# Antibody recognition of a bacterial DUF2442 domain-containing protein

Target, a bacterial DUF2442 domain-containing protein: MIQGKSVEINENYLQIEVMDGRIISIPLSWYTPLVLASSEQREQFRFIARNTMIEWEDLDLHLDIEEMFRVNLEQAA

Starting antibody Fv, numbered sequentially along each chain: VH: QVQLVQSGAEVKKPGASVKVSCKASGYTFTDHSIHWVRQAPGQGLEWMGRIVPKTGVTKYAPRLQDRVTMTRDTSTSTVYMELSSLRSEDTAVYYCARDEDTSMAYWGQGTTVTVSS VL: DVVMTQSPLSLPVTLGQPASISCKSSQSLYRPFTTRNLNWFQQRPGQSPRRLIYWVSTRDSGVPDRFSGSGSGTDFTLKISRVEAEDVGVYYCMQSLYSPRTFGQGTRLEIK

The predicted pose of the binder on its target:
């Protein structure tokens, strides 16, 4: 079980730190709801499902942290 | 345990409005979004929108967004769905459902709204 | 809106035989790290919908293991390994990646 610890968002990347110390950087452009969101909206997240998922409830966006550490990525829609 | 109890059946005339309530219990009301889904007689399910109880933020199906309003009262753990300018095609059973797992795990019993002249 | 197309719409099945329901979306339900956006609901006659499966293949609490879900991209399947009398009803898929959330037309399962 891979659990989230912190989230940072800059102009280009969504960065997620997990409890075991790994950090993954993900292109922000993969998530139109975050791209269009204000800085206040981007900060309105929480970890759910025992910190295995990240939720931006106001943006209707949910990310699975364990999926971020799988090796094969499909093209973003 | 988790329960969503809806208000009773309504009969309305075309052009009127209806407001259906959904009272939540058995969990922390502000921790889960509430969806509204309707089902016309003999037909499938149509998502109408959802409300985030913590913030009051809503998202509506585009087909309905000019006529639907969702609100909540955190002091009574109740969400409301109001549909205005009613037409005969709005005759349906209206369900509230609690969001869970990006899905809808707990459903209310349904509220029948009949629109007839 | 993402259109969800179920087939068949009517599914008569002999008791004890397998059943399979297809659900196809008009666009891919993949977004990186959110690819589990397909849900199945059962509606028995006269009842509210009941969640069967979420995240493509995860059975909800109390759902028998004869129900299984699979698929990816645009093609998804619900399978019932051995149909029982209590399985009579209408089955709906729903996508939860895009707004508005959209359901398939429903598949009516009946015992023949």
């Amino acid at each position: 079980m891979i659990q989230g610890k912190s989230v940072e968002i800059n102009e280009n990347y969504l960065q997620i730190e997990v409890m075991d110390g790994r950090i993954i950087s993900i292109p922000l452009s993969w998530y139109t709801p975050l791209v269009l969101a204000s800085s206040e909206q981007r900060e309105q997240f929480r970890f759910i499902a025992r910190n295995t998922m990240i939720e931006w409830e106001d943006l209707d966006l949910h990310l699975d942290i364990e999926e971020m550490f799988r090796v094969n990525l499909e093209q973003a829609a | 345990q988790v329960q969503l109890v809806q208000s009773g059946a309504e009969v309305k005339k075309p052009g009127a409005s209806v407001k259906v309530s959904c009272k939540a219990s058995g969990y922390t009301f502000t921790d889960h979004s509430i969806h509204w889904v309707r089902q016309a007689p003999g037909q499938g399910l149509e998502w109408m929108g959802r409300i985030v109880p913590k913030t009051g933020v809503t998202k509506y199906a585009p087909r309905l967004q000019d006529r639907v309003t969702m609100t909540r009262d955190t002091s009574t753990s109740t969400v409301y769905m109001e549909l205005s300018s009613l037409r005969s095609e709005d005759t349906a059973v209206y369900y509230c459902a609690r969001d869970e797992d990006t899905s809808m795990a707990y459903w209310g019993q349904g509220t029948t709204v009949t629109v007839s002249s | 809106d993402v259109v969800m197309t179920q087939s068949p719409l009517s599914l008569p099945v002999t008791l004890g035989q397998p059943a399979s329901i297809s659900c196809k979306s008009s666009q891919s339900l993949y977004r990186p790290f959110t690819t589990r956006n397909l849900n199945w609901f059962q509606q028995r006659p006269g009842q509210s919908p009941r969640r069967l499966i979420y995240w493509v293949s995860t059975r909800d609490s109390g759902v028998p293991d004869r129900f299984s879900g699979s698929g990816s991209g645009t093609d998804f399947t619900l399978k019932i390994s051995r149909v029982e009398a209590e399985d009579v009803g209408v089955y709906y898929c729903m996508q939860s990646l895009y707004s508005p959330r959209t359901f398939g037309q429903g598949t009516r399962l009946e015992i023949k």

All structures here are modeled, and the effects on binding are predictions that no experiment has tested.

## Light-chain CDR1 and neighboring loops

Light-chain T35A is expected to reduce affinity relative to the starting design, which remains the current lead. The threonine has no persistent partner, whereas the alanine forms a backbone-to-backbone hydrogen bond with target H62. However, light-chain R36 loses its salt bridge to target D64, which may outweigh the gain.

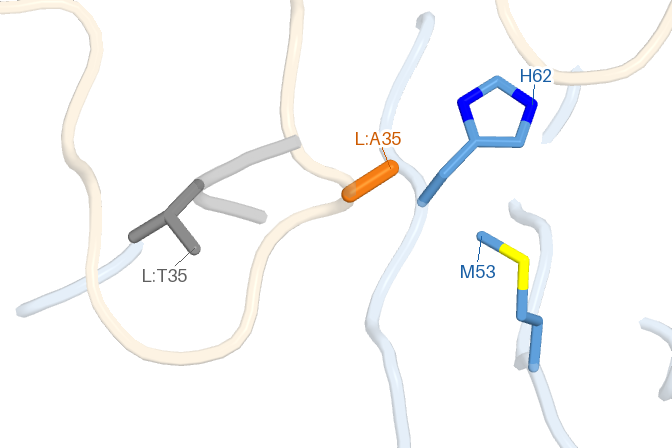
Light-chain T35A near target M53 and H62, with the old binder overlaid on the new pose, the old side chain gray, the new one orange and target residues blue. Each close-up shows one of several predicted models, with close polar atoms joined by dashes; the discussion ignores those that don't recur across predictions.

Light-chain F33G is expected to enhance affinity and becomes the current lead. Glycine gives up the ring's contacts with target I26, W30, E67 and M68 but keeps the backbone hydrogen bond to target D64, while light-chain P32 gains contact with target V71. A smaller, more flexible residue may let the loop settle more comfortably.

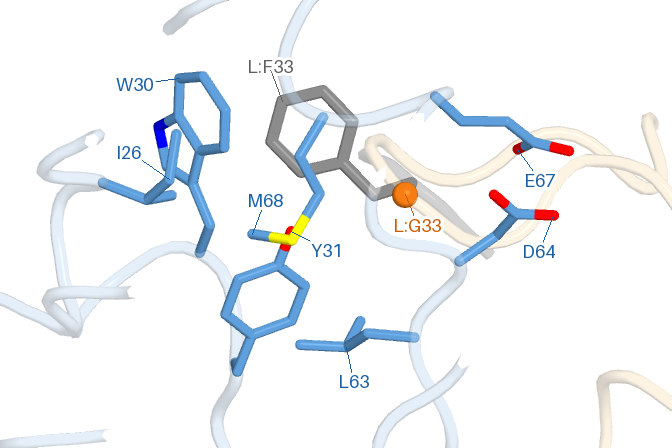
Light-chain F33G beside target I26, W30, D64, E67 and M68.

Heavy-chain S33Y+R50N with light-chain R31Y+S99K is expected to hurt severely and is dropped. Every new residue finds partners: heavy-chain Y33 and N50 hydrogen-bond to target E55 and E57, respectively, light-chain Y31 reaches target L61 and L63, and light-chain K99 pairs with target E57. Yet the heavy-chain R50 salt bridge to target D60 disappears, and heavy-chain T55 and V57 release target D58. No single change can be blamed.

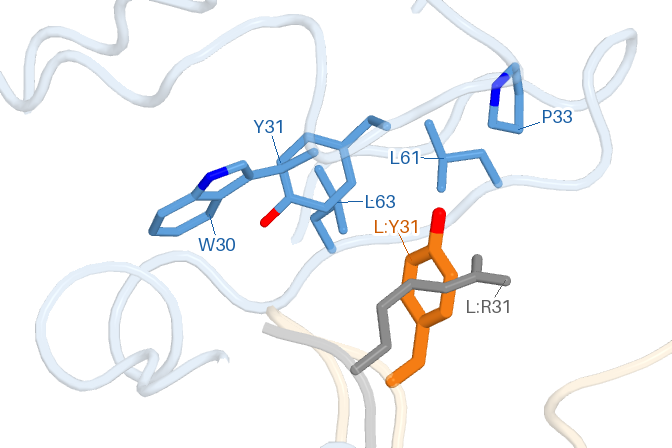
Light-chain R31Y among target W30, Y31, L61 and L63.

Light-chain T34V is expected to hurt, so the current lead stands. Threonine rests against target H62 and bonds through its backbone to target E67, while the similarly sized but nonpolar valine touches target L63 instead. The hydrogen bond from light-chain N37 to target H62 also goes, as does light-chain T35 packing against target E67.

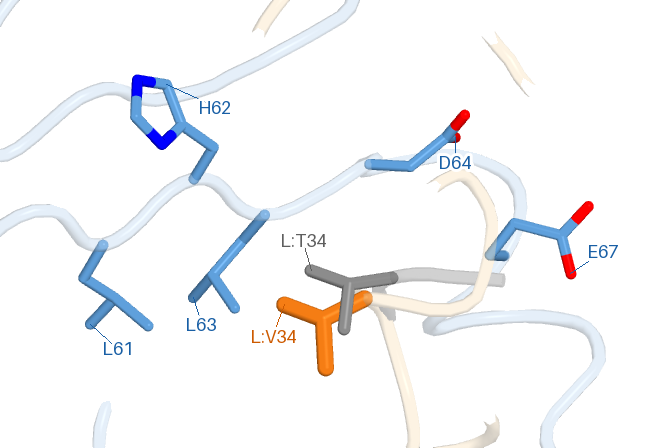
Light-chain T34V with target H62, L63 and E67.

The larger light-chain T34I is likewise expected to reduce affinity and is set aside. Isoleucine reaches both Y31 and L63 on the target, but threonine's contacts and the light-chain N37 hydrogen bond are again lost. In this loop, the added hydrophobic contact apparently does not repay those losses.

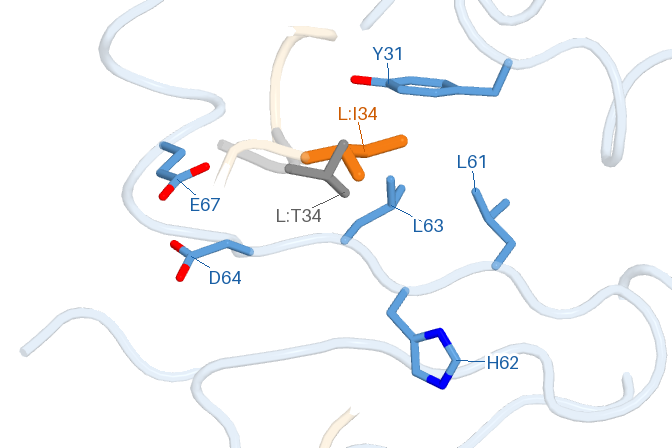
Light-chain T34I with target Y31, H62, L63 and E67.

Light-chain T34I+T35A+R36K+S96N is expected to help, and all four changes enter the current lead. In the light chain, I34 lies against target Y31 and L63, A35 touches target E67 without threonine's hydrogen bonds, and N96 has no lasting contact. Light-chain K36 pairs with target D64, where arginine also held E67. Elsewhere, heavy-chain K59 gains a salt bridge to target D60, and light-chain R31 bonds to the backbone of target W30. Two of these changes were unfavorable alone, T35A in an earlier design, so their value seems to depend on their neighbors.

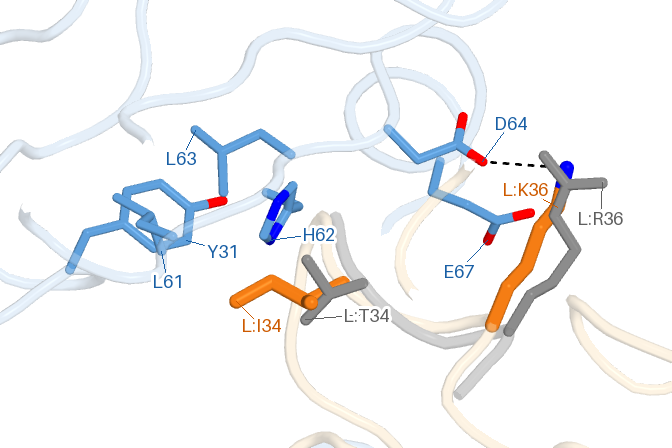
Light-chain T34I+R36K facing target Y31, L63, D64 and E67.

## The heavy chain at the acidic patch

Heavy-chain D99Q is expected to enhance affinity and is carried forward. Aspartate places a negative charge close to target E55, whereas neutral glutamine hydrogen-bonds to target E55 and H62. Replacing repulsion with hydrogen bonds plausibly explains the gain, even though light-chain R31 loses its bond to target W30.

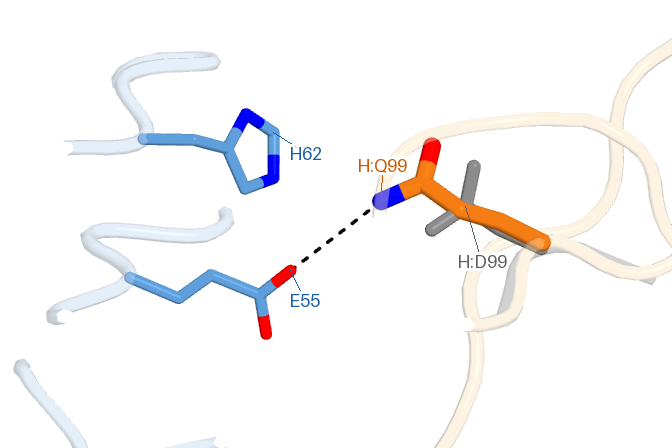
Heavy-chain D99Q beside target E55 and H62.

Heavy-chain D31K is expected to leave affinity about the same and is not adopted. Either residue bonds to target R46 through its own backbone, which may be why reversing the side-chain charge matters so little.

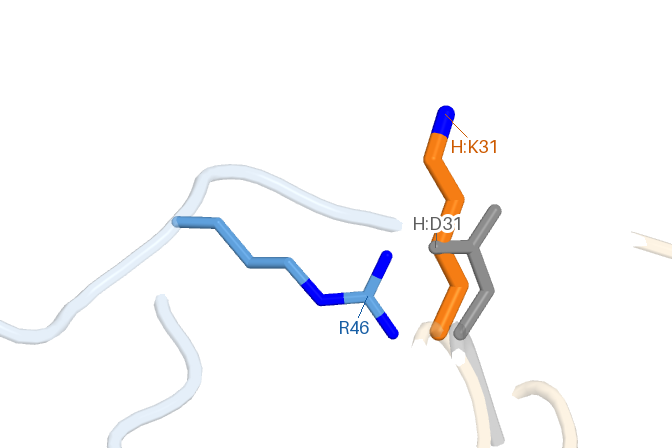
Heavy-chain D31K next to target R46.

The heavy-chain V52K mutant is expected to reduce affinity, so valine stays. Lysine exchanges packing against target E57 for a salt bridge to target D58, and heavy-chain R50 gains one to target D60. Meanwhile, heavy-chain T55 lets go of target D58, and heavy-chain Q99 of target H62. The new charge pairs appear to displace more useful contacts.

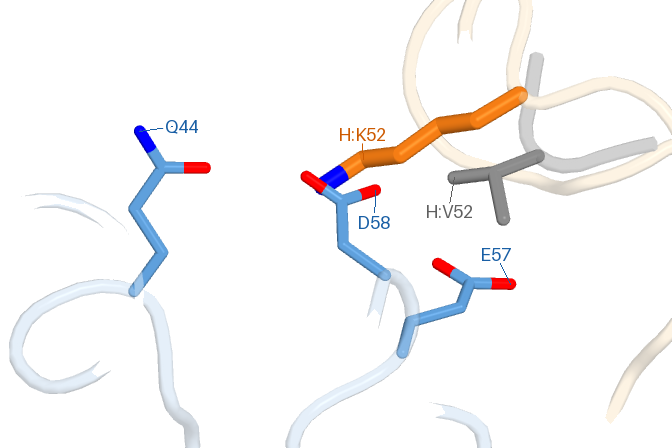
Heavy-chain V52K near target Q44, E57 and D58.

## Light-chain CDR1 at the hydrophobic patch

Light-chain G33F+I34T+A35T+K36R, which restores the starting loop, is expected to hurt and is rejected. Phenylalanine recovers its hydrophobic contacts, and the threonines supply hydrogen bonds to target H62 and E67. Lost are light-chain I34 packing against target Y31, the bonds from light-chain A35 and heavy-chain Q99 to target H62, and the hold of light-chain Y30 on target N72 and A76. The revised loop seems to work as a unit, perhaps by positioning surrounding residues.

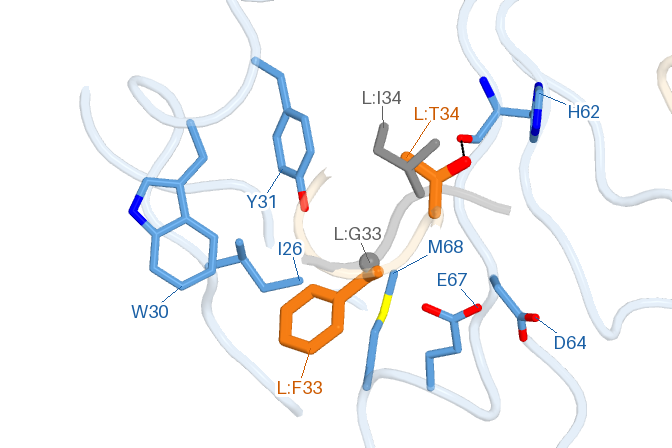
Light-chain G33F+I34T among target I26, W30, Y31, H62, E67 and M68.

Little difference in affinity is expected from light-chain R31Y, and the current lead keeps arginine. Arginine only grazes target W30, while tyrosine bonds to its backbone and lies against target W30 and Y31. The contacts do not explain why this brings no benefit.

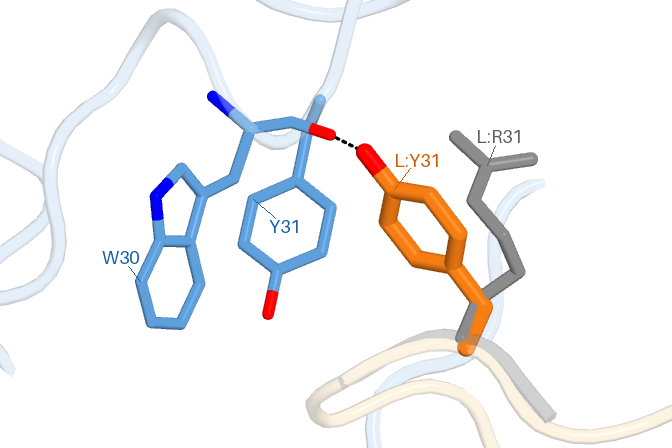
Light-chain R31Y alongside target W30 and Y31.

## The acidic patch and the target's C-terminal end

Heavy-chain V52F+T55S with light-chain S28G+Y30F is expected to reduce affinity and is not kept. Heavy-chain F52 spans target E57 and D58, and heavy-chain S55 retains the hydrogen bond to D58, but heavy-chain positions 55 and 57 stop packing there. Light-chain G28 makes no lasting contact. Light-chain F30, lacking tyrosine's hydroxyl, loses the bond to the target N72 backbone and shifts from target Q75 and A76 to R70 and N72. Either chain could be responsible.

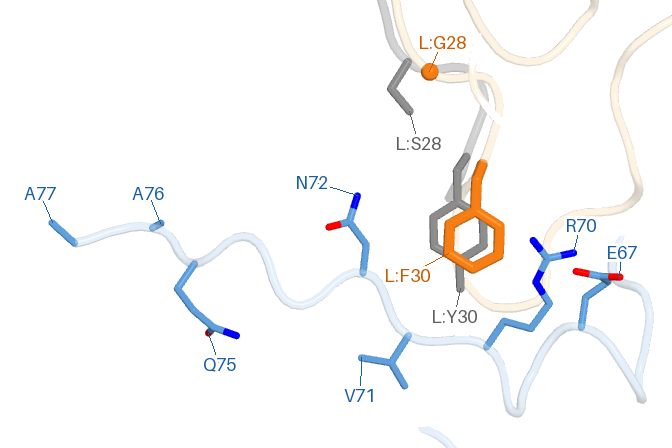
Light-chain S28G+Y30F near target R70, N72, Q75 and A76.

Heavy-chain R50Q+T102V with light-chain S28P+Y30N is also expected to hurt, leaving the current lead in place. Heavy-chain Q50 loses arginine's bond to the target E57 backbone, while heavy-chain V102 adds contact with target M53. Neither new light-chain residue engages the target's C-terminal end, although light-chain K36 gains a salt bridge to target D60. Both mutants lacking light-chain Y30 fare poorly, which suggests a role for it without isolating one.

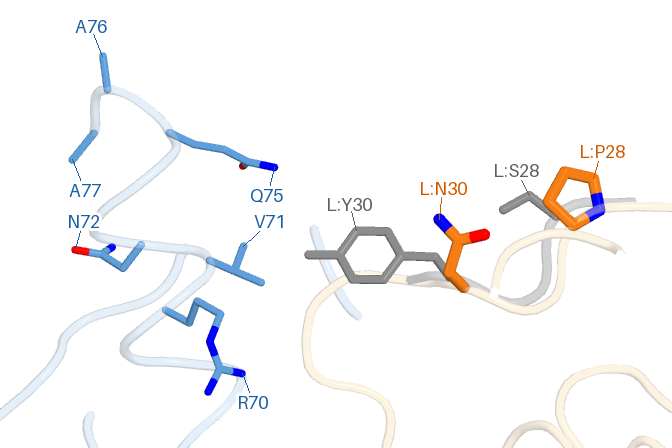
Light-chain S28P+Y30N near target N72, Q75, A76 and A77.

Heavy-chain R50I is expected to be roughly neutral and is not retained. Arginine bonds to the target E57 backbone and rests against target D60, and isoleucine does neither. Those contacts therefore seem dispensable in the current lead.

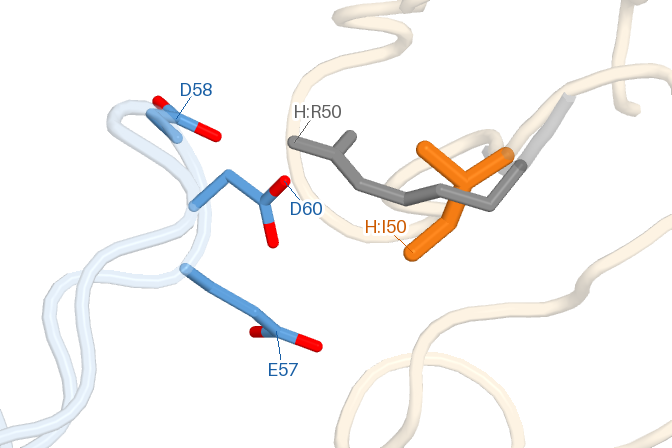
Heavy-chain R50I with target E57, D58 and D60.

With light-chain S28D, affinity is expected to hold about steady, and serine remains. Serine merely brushes target Q75 and A77, and aspartate only Q75, consistent with a tolerant position at the rim.

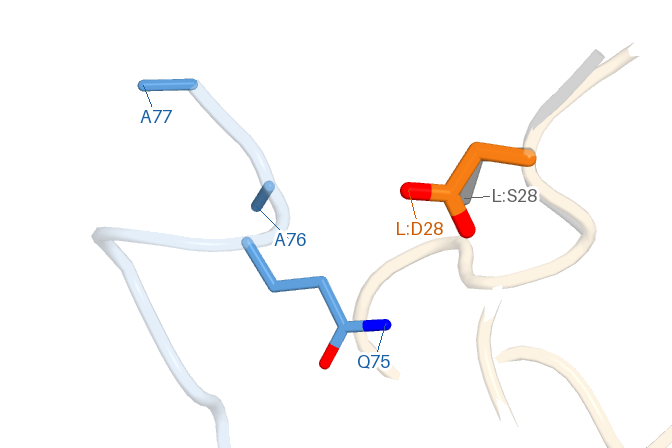
Light-chain S28D beside target Q75, A76 and A77.

Heavy-chain S33K+T102Q with light-chain S28N+W55M is expected to reduce affinity sharply and is discarded. Heavy-chain K33 trades serine's hydrogen bonds with target E57 for a bond to that residue's backbone and a salt bridge to target D60. Heavy-chain Q102 adds a bond to target H62. Light-chain N28 has no stable partner, and light-chain M55 loses tryptophan's contact with target A49 and M53. Bonds from heavy-chain D31 to target R46 and heavy-chain Q99 to target E55 also vanish, and the damage cannot be traced to one change.

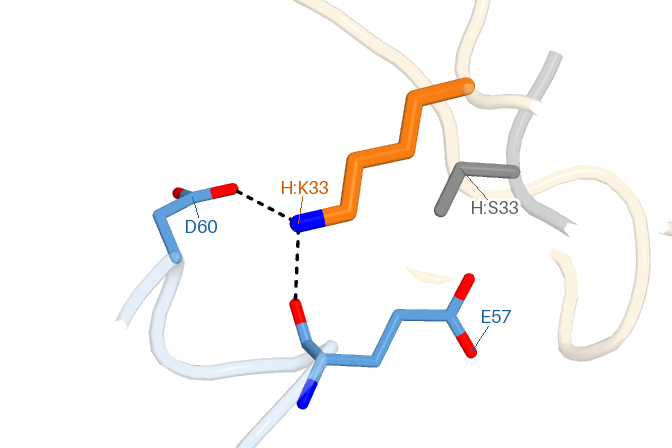
Heavy-chain S33K with target E57 and D60.

## The interface as a whole

The best design overall combines heavy-chain D99Q with light-chain F33G+T34I+T35A+R36K+S96N, which together are expected to enhance affinity greatly over the start.

Final design: VH: QVQLVQSGAEVKKPGASVKVSCKASGYTFTDHSIHWVRQAPGQGLEWMGRIVPKTGVTKYAPRLQDRVTMTRDTSTSTVYMELSSLRSEDTAVYYCARQEDTSMAYWGQGTTVTVSS VL: DVVMTQSPLSLPVTLGQPASISCKSSQSLYRPGIAKNLNWFQQRPGQSPRRLIYWVSTRDSGVPDRFSGSGSGTDFTLKISRVEAEDVGVYYCMQNLYSPRTFGQGTRLEIK

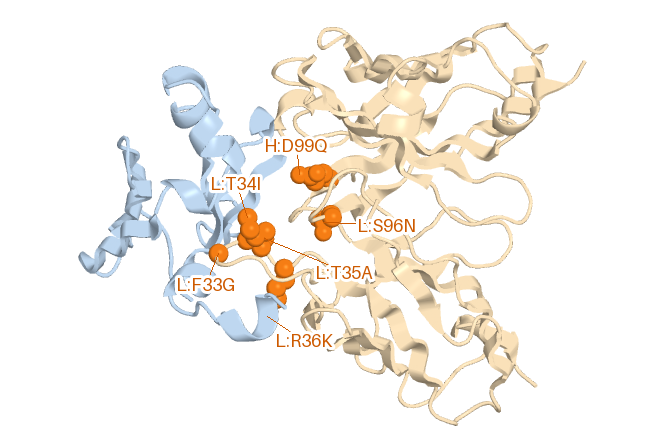
The final complex, with the target pale blue, the binder pale orange and side chains that differ from the start as orange spheres.

The predictions favor a light-chain CDR1 whose backbone pairs with target H62 and D64. In that loop they prefer small G33 and A35, hydrophobic I34 against target Y31 and L63, and positive K36 near target E67, with the last three supported only in combination. The aromatic light-chain Y30 and W55 appear worth keeping, though neither was changed alone.

At the acidic patch, the models favor neutral hydrogen-bonding side chains: heavy-chain Q99 at target E55 and H62 and, less certainly, heavy-chain S33 and T55 at target E57 and D58. Compact heavy-chain V52 sits beside them, while heavy-chain K59 and light-chain R101 pair with target D60.

The predictions argue against an acid facing target E55, phenylalanine at light-chain 33, an isolated hydrophobic change at light-chain 34 and, tentatively, bulk at heavy-chain 33. Despite the target's acidity, they also disfavor added positive charge that displaces existing contacts, as at heavy-chain 52.